# Antibody design review: Nitrospirillum phage repressor protein C

The target was phage repressor protein C with HTH and peptidase S24 domain, from Nitrospirillum.

Target sequence, possibly a single domain: MIIPTATASVTPRFMPVEGDSMEPTLRPGDLVAVVPVNSWCGPGLYALEVLPGALELFRCQSDYRGGIVLSRDNPRYSTRTVDQEWFLGALAAKVAGTLNLLDRQLLESRAP

Starting antibody Fv, with each chain numbered sequentially: VH: EVQLVQSGAEVKKPGESLKISCKGSGYSVTDALIGWVRQMPGKGLEWMGIIYLDNSDTRYSPSFQGQVTISADKSISTAYLQWSSLKASDTAMYYCARVRGYYQSFPFWGQGTLVTVSS VL: DIQMTQSPSSLSASVGDRVTITCRASQSTNGELNWYQQKPGKAPKLLIYADYLLHSGVPSRFSGSGSGTDFTLTISSLQPEDFATYYCQQGYDYPLTFGQGTKVEVK

All structures and outcomes described here were computed predictions, and binding was never measured.

## The light chain at target Pro36 to Asn38 and Arg13

The first design, light L53F, gave a large predicted loss against the starting Fv, which remained the incumbent. Light Leu53, in CDR-L2, had rested against target Pro36, Val37 and Asn38, whereas the phenylalanine variant could not be placed reliably on the target. Both side chains are hydrophobic, so the difficulty may have been shape: a broad, rigid ring might not fit where a branched chain did.

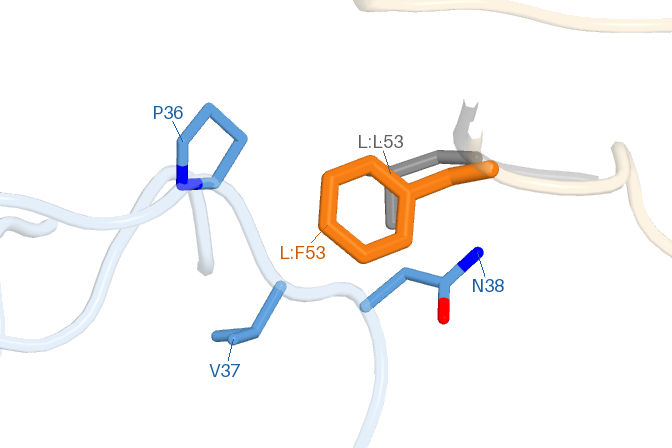
Light L53F overlaid on the earlier design's pose near target Pro36, Val37 and Asn38, with the old side chain gray, the new one orange and target residues blue. In every panel, a dashed line is a polar contact in that particular model; the text follows the consensus of the predictions, so the two can differ.

Light N30I + L53V was strongly disfavored by the calculation. Light Asn30, in CDR-L1, had made a backbone hydrogen bond to target Arg13, and no dependable binding mode emerged after the replacements. Valine may have been too short to cover the patch occupied by light Leu53, or the branched isoleucine may have shifted its loop. Their effects could not be separated.

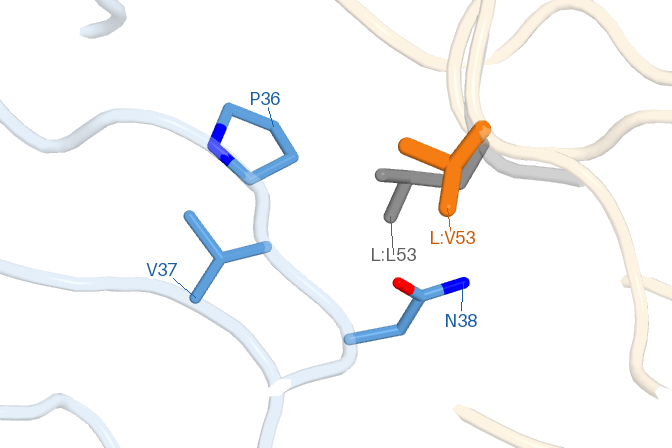
Light L53V superimposed on the earlier pose, beside target Pro36, Val37 and Asn38.

## CDR-H3 and the light loops around target Glu49 and Arg13

Heavy G101L brought a large predicted loss. Heavy Gly101, in CDR-H3, had only grazed target Glu49, Pro52 and Gly53, yet with leucine the arrangement of the complex became uncertain. A glycine with little contact need not mark spare room, since it may permit a close approach or a backbone bend that other residues resist.

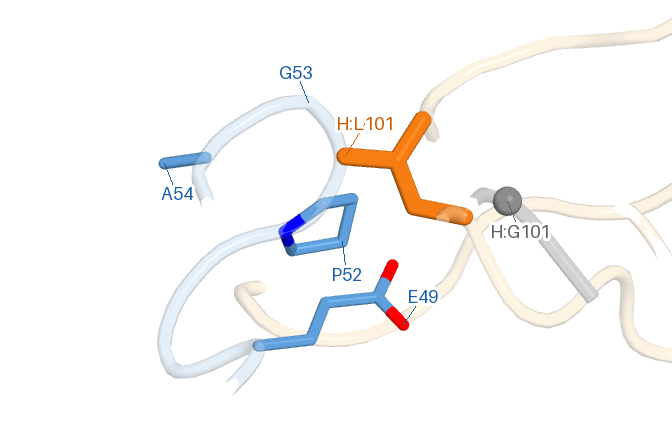
Heavy G101L with target Glu49, Pro52, Gly53 and Ala54.

The calculation strongly disfavored heavy Y102D + light L53R. Heavy Tyr102 had lain against target Arg13 and Leu55, with a hydrogen bond to that arginine and a backbone hydrogen bond to target Glu49. Aspartate could in principle have paired with the arginine, but no credible complex formed. Putting charges at two packing positions probably sacrificed nonpolar contact, although neither replacement could be blamed individually.

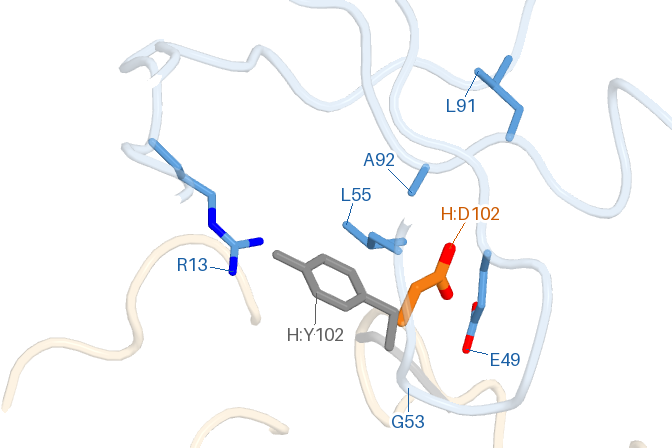
Heavy Y102D placed on the earlier pose among target Arg13, Glu49, Gly53, Leu55, Leu91 and Ala92.

For light N30D + G31T, the result was a large predicted loss. Light Asn30 had bonded to target Arg13 through the backbone, and light Gly31 had brushed the same residue. The variant had no well-defined position on the target. Adding an acid near the arginine was not enough in this pairing, perhaps because threonine restricted a loop that relied on glycine's flexibility.

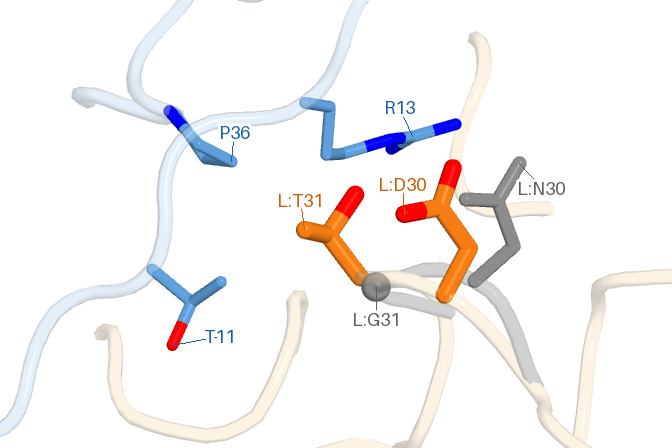
Light N30D + G31T overlaid on the earlier pose, with target Thr11, Arg13 and Pro36.

Heavy G101N was disfavored by a wide margin. The glycine's faint contacts with target Glu49, Pro52 and Gly53 gave way to an unresolved interface. Because a polar side chain fared as badly as the hydrophobic leucine, limited space or backbone geometry seemed a likelier cause than polarity.

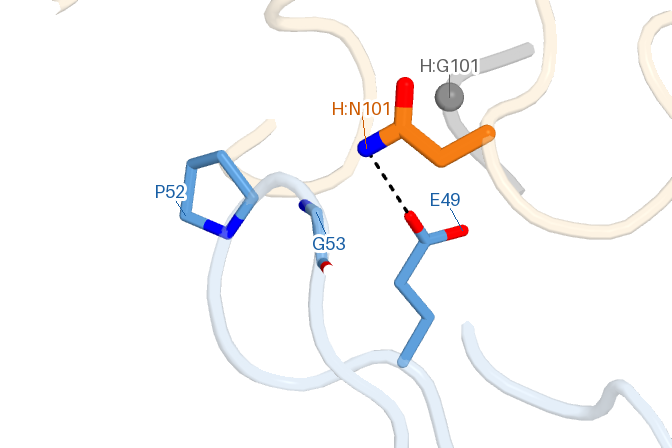
Heavy G101N next to target Glu49, Pro52 and Gly53.

Heavy Y102F left the prediction essentially unchanged and was not carried forward. Phenylalanine preserved the packing against target Arg13 and Leu55 and the backbone hydrogen bond to target Glu49, losing only the hydrogen bond to the arginine. This suggested that the tyrosine hydroxyl was dispensable as long as the ring and backbone stayed in place.

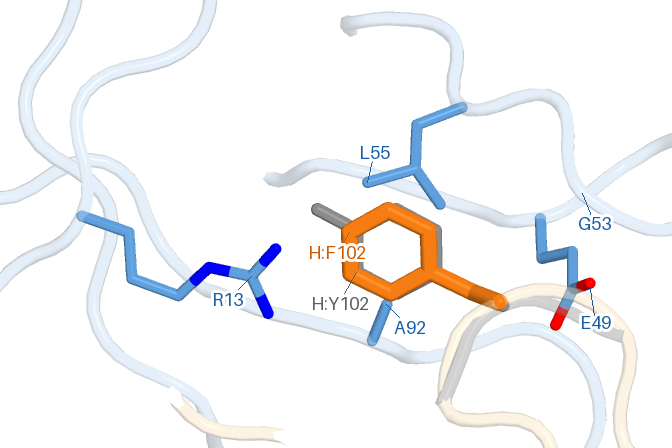
Heavy Y102F surrounded by target Arg13, Glu49, Gly53, Leu55 and Ala92.

## The surfaces at target Pro36 and Pro52

Light Y52L produced a large predicted loss. Light Tyr52, in CDR-L2, had leaned on target Val10 and hydrogen-bonded to the backbone of target Pro36. With leucine, the Fv could not be positioned with confidence. Leucine has neither the ring's reach nor the hydroxyl, and either absence could have mattered.

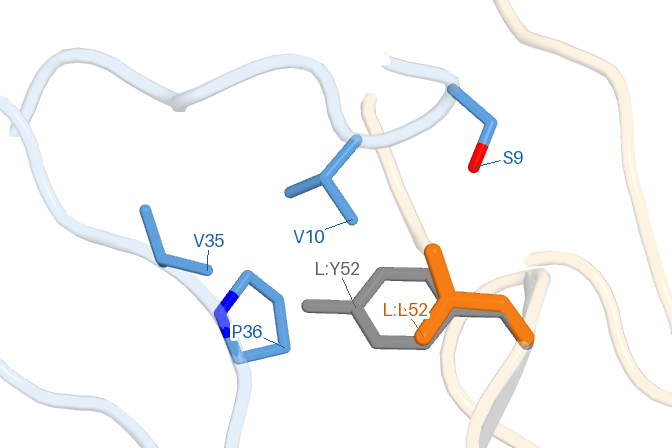
Light Y52L superimposed on the earlier pose near target Ser9, Val10, Val35 and Pro36.

Heavy L33F + light G31D was disfavored by the calculation, so the starting Fv was still the incumbent. Heavy Leu33, in CDR-H1, had sat against target Pro52, while light Gly31 had skimmed target Arg13. The variant yielded no trustworthy contacts to compare. Crowding at the proline and strain in CDR-L1 were both plausible causes.

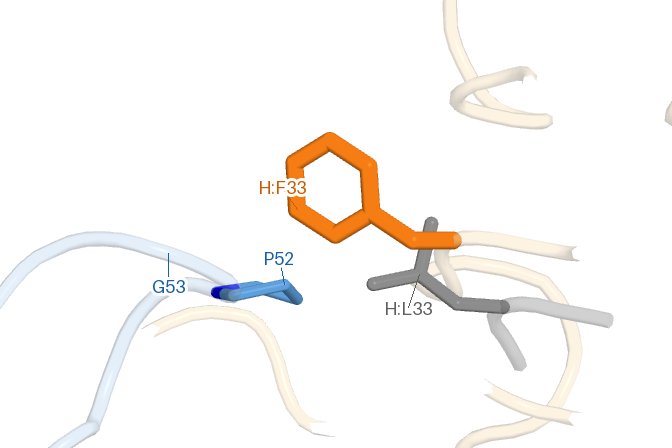
Heavy L33F beside target Pro52 and Gly53.

## CDR-L1 and its neighbors at target Arg13

Light E32I gave a predicted gain and became the incumbent. Light Glu32 had packed against target Arg13 and formed a salt bridge with it, whereas isoleucine made no persistent contact with the target. The contacts therefore did not explain the gain. One possibility was that the salt bridge had not repaid the cost of stripping water from the glutamate.

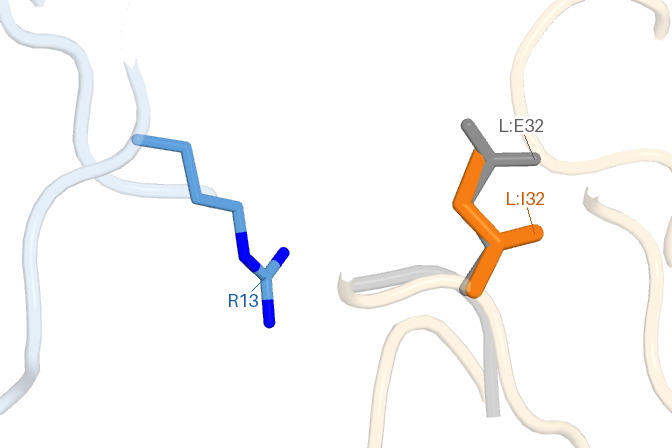
Light E32I with target Arg13.

On that background, light G31D + Y52T led to a predicted loss. Light Asp31 made a backbone hydrogen bond to target Arg13, where glycine had made only a glancing contact. Light Thr52, however, had no lasting contact, and the tyrosine's hydrogen bond to the backbone of target Pro36 was gone. Together with light Y52L, this pointed to a need for the long aromatic side chain, although the aspartate may also have contributed.

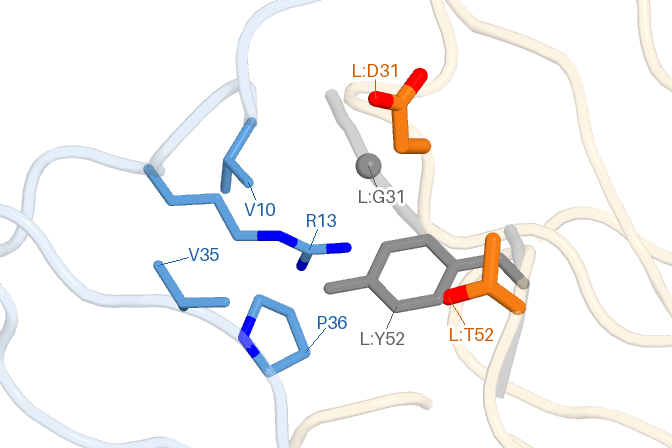
Light G31D + Y52T with target Val10, Arg13, Val35 and Pro36.

The calculation favored light I32F, which took over as the incumbent. Where isoleucine had held no steady contact, phenylalanine just reached target Arg13. Elsewhere, heavy Arg100 gained a hydrogen bond to the backbone of target Ala90. An aromatic face can suit arginine's flat, charged group, but with so faint a contact the benefit may instead have come from a resettling of nearby loops.

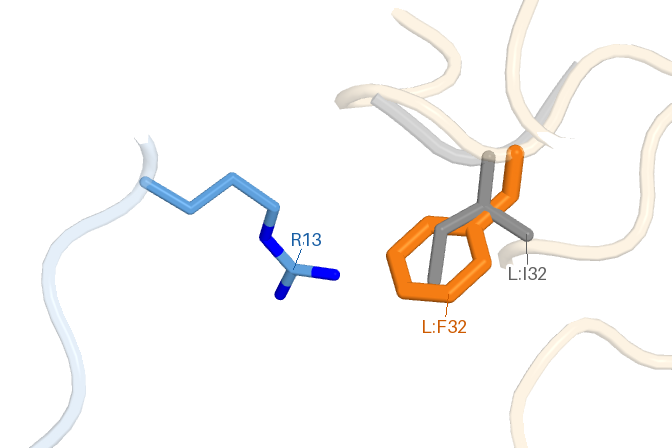
Light I32F alongside target Arg13.

## The interface margins and target Asn38

Heavy V29P made no appreciable difference to the prediction, and the incumbent stood. Heavy Val29, in CDR-H1, had made no consistent contact with the target, while proline lightly touched target Val50 and Pro52. The loop appeared to tolerate proline's rigidity without profiting from such marginal contacts.

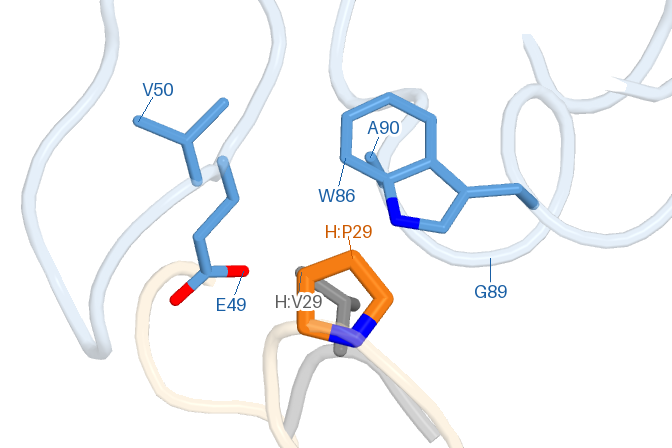
Heavy V29P shown with target Glu49, Val50, Trp86, Gly89 and Ala90.

Light L54K + P95R yielded a predicted gain, and both replacements entered the incumbent. Light Lys54 kept the leucine's backbone hydrogen bond to target Asn38, while light position 95, in CDR-L3, had no stable target contact before or after. The differences lay elsewhere: heavy Tyr102 now packed against target Ala92, light Phe32 met target Pro36, and light Asn30 recovered its backbone hydrogen bond to target Arg13. Heavy Arg100 lost its bond to target Ala90.

Direct contacts at the replaced sites did not account for the result. Added positive charge or removal of the proline might have adjusted how the loops sat, but neither replacement was tested alone.

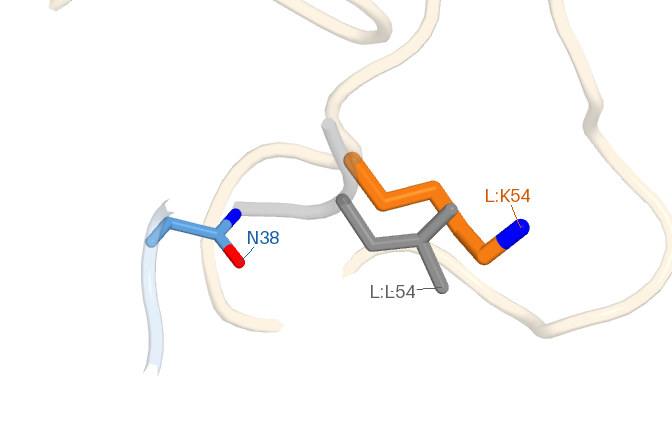
Light L54K beside target Asn38.

## CDR-H3 along target Leu91 and Ala92

Heavy V29I + Y103T was strongly disfavored by the calculation. Heavy Tyr103 had packed against target Ala92 and hydrogen-bonded to its backbone, while heavy Val29 had lacked any regular contact. No reliable complex was obtained for the variant. Since heavy position 29 had tolerated proline, loss of the tyrosine was the likelier cause: threonine also has a hydroxyl, but cannot place it as far out.

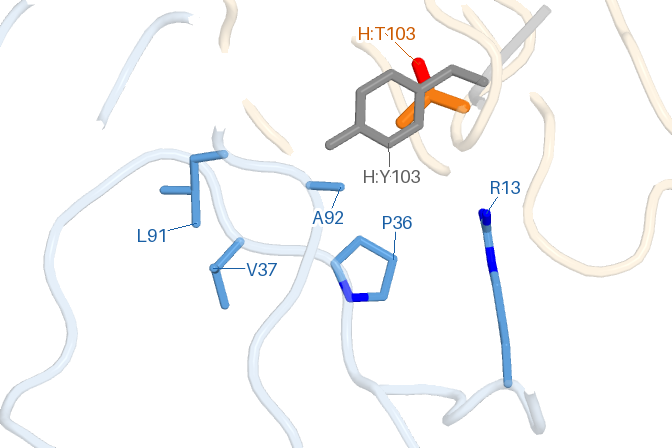
Heavy Y103T among target Arg13, Pro36, Val37, Leu91 and Ala92.

With heavy R100K + Y103T came a large predicted loss, leaving the incumbent in place. Heavy Arg100 had formed a salt bridge with target Glu49 and a hydrogen bond to the backbone of target Leu91, next to the tyrosine's hold on target Ala92. The variant's binding mode was indeterminate. Lysine retains arginine's charge without its spread of hydrogen-bond donors, but heavy Y103T was shared with the previous design and might have explained both losses.

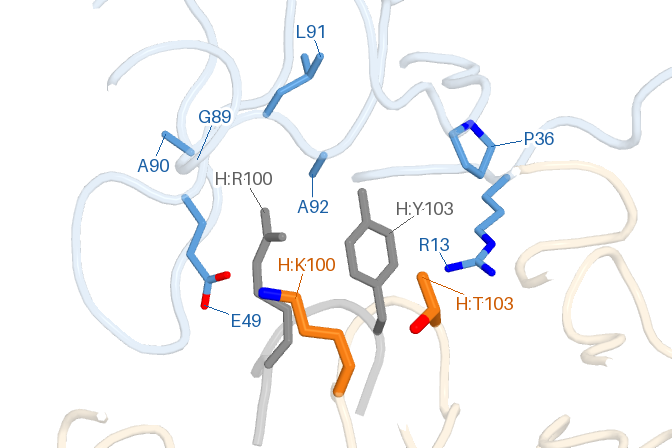
Heavy R100K + Y103T with target Arg13, Pro36, Glu49, Gly89, Ala90, Leu91 and Ala92.

## The whole interface

The best design overall carried light E32F + L54K + P95R, with the heavy chain unchanged. It represented a large predicted gain over the start, and its modelled interface was moderately confident.

Final sequence: VH: EVQLVQSGAEVKKPGESLKISCKGSGYSVTDALIGWVRQMPGKGLEWMGIIYLDNSDTRYSPSFQGQVTISADKSISTAYLQWSSLKASDTAMYYCARVRGYYQSFPFWGQGTLVTVSS VL: DIQMTQSPSSLSASVGDRVTITCRASQSTNGFLNWYQQKPGKAPKLLIYADYLKHSGVPSRFSGSGSGTDFTLTISSLQPEDFATYYCQQGYDYRLTFGQGTKVEVK

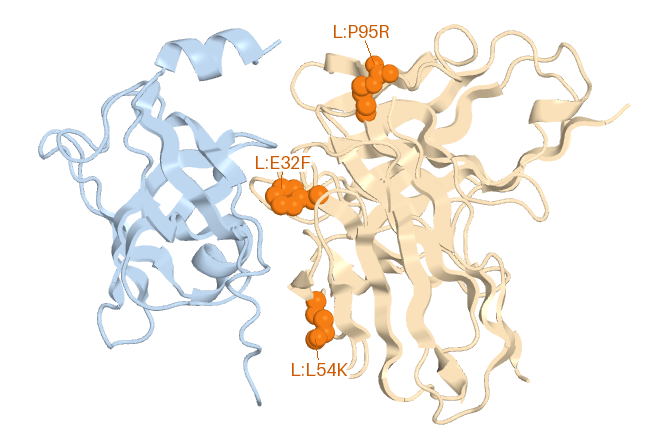
The final complex, with the target pale blue, the binder pale orange and side chains that differ from the start as orange spheres.

In the heavy chain, the predictions favored keeping the CDR-H3 run of Arg100, Gly101, Tyr102 and Tyr103, which engaged target Glu49, Leu55, Leu91 and Ala92. Heavy position 101 did best as glycine, position 102 accepted either tyrosine or phenylalanine, and position 103 appeared to need the reach of tyrosine. Heavy Arg100 supplied the charge partner for target Glu49, though its importance was never isolated. Heavy Leu33 and Tyr52 provided nonpolar cover for target Pro52.

In the light chain, the predictions favored tyrosine at position 52 against target Val10 and Pro36, and a medium-sized aliphatic side chain, leucine, at position 53 against target Pro36 to Asn38. Light position 32 did better with a hydrophobic residue than with glutamate, and best with an aromatic one. In the final model, target Arg13 lay against light Phe32, made backbone hydrogen bonds with light Asn30 and Gly31, and formed a salt bridge with light Asp51. Light Lys54 and Arg95 were supported only as a pair.

The clearest things to avoid, according to the predictions, were added bulk at heavy position 101, phenylalanine at light position 53 and a smaller side chain in place of light Tyr52. Paired replacements also argued, less directly, against shortening heavy Tyr103, replacing light Gly31, or putting charges at heavy position 102 and light position 53.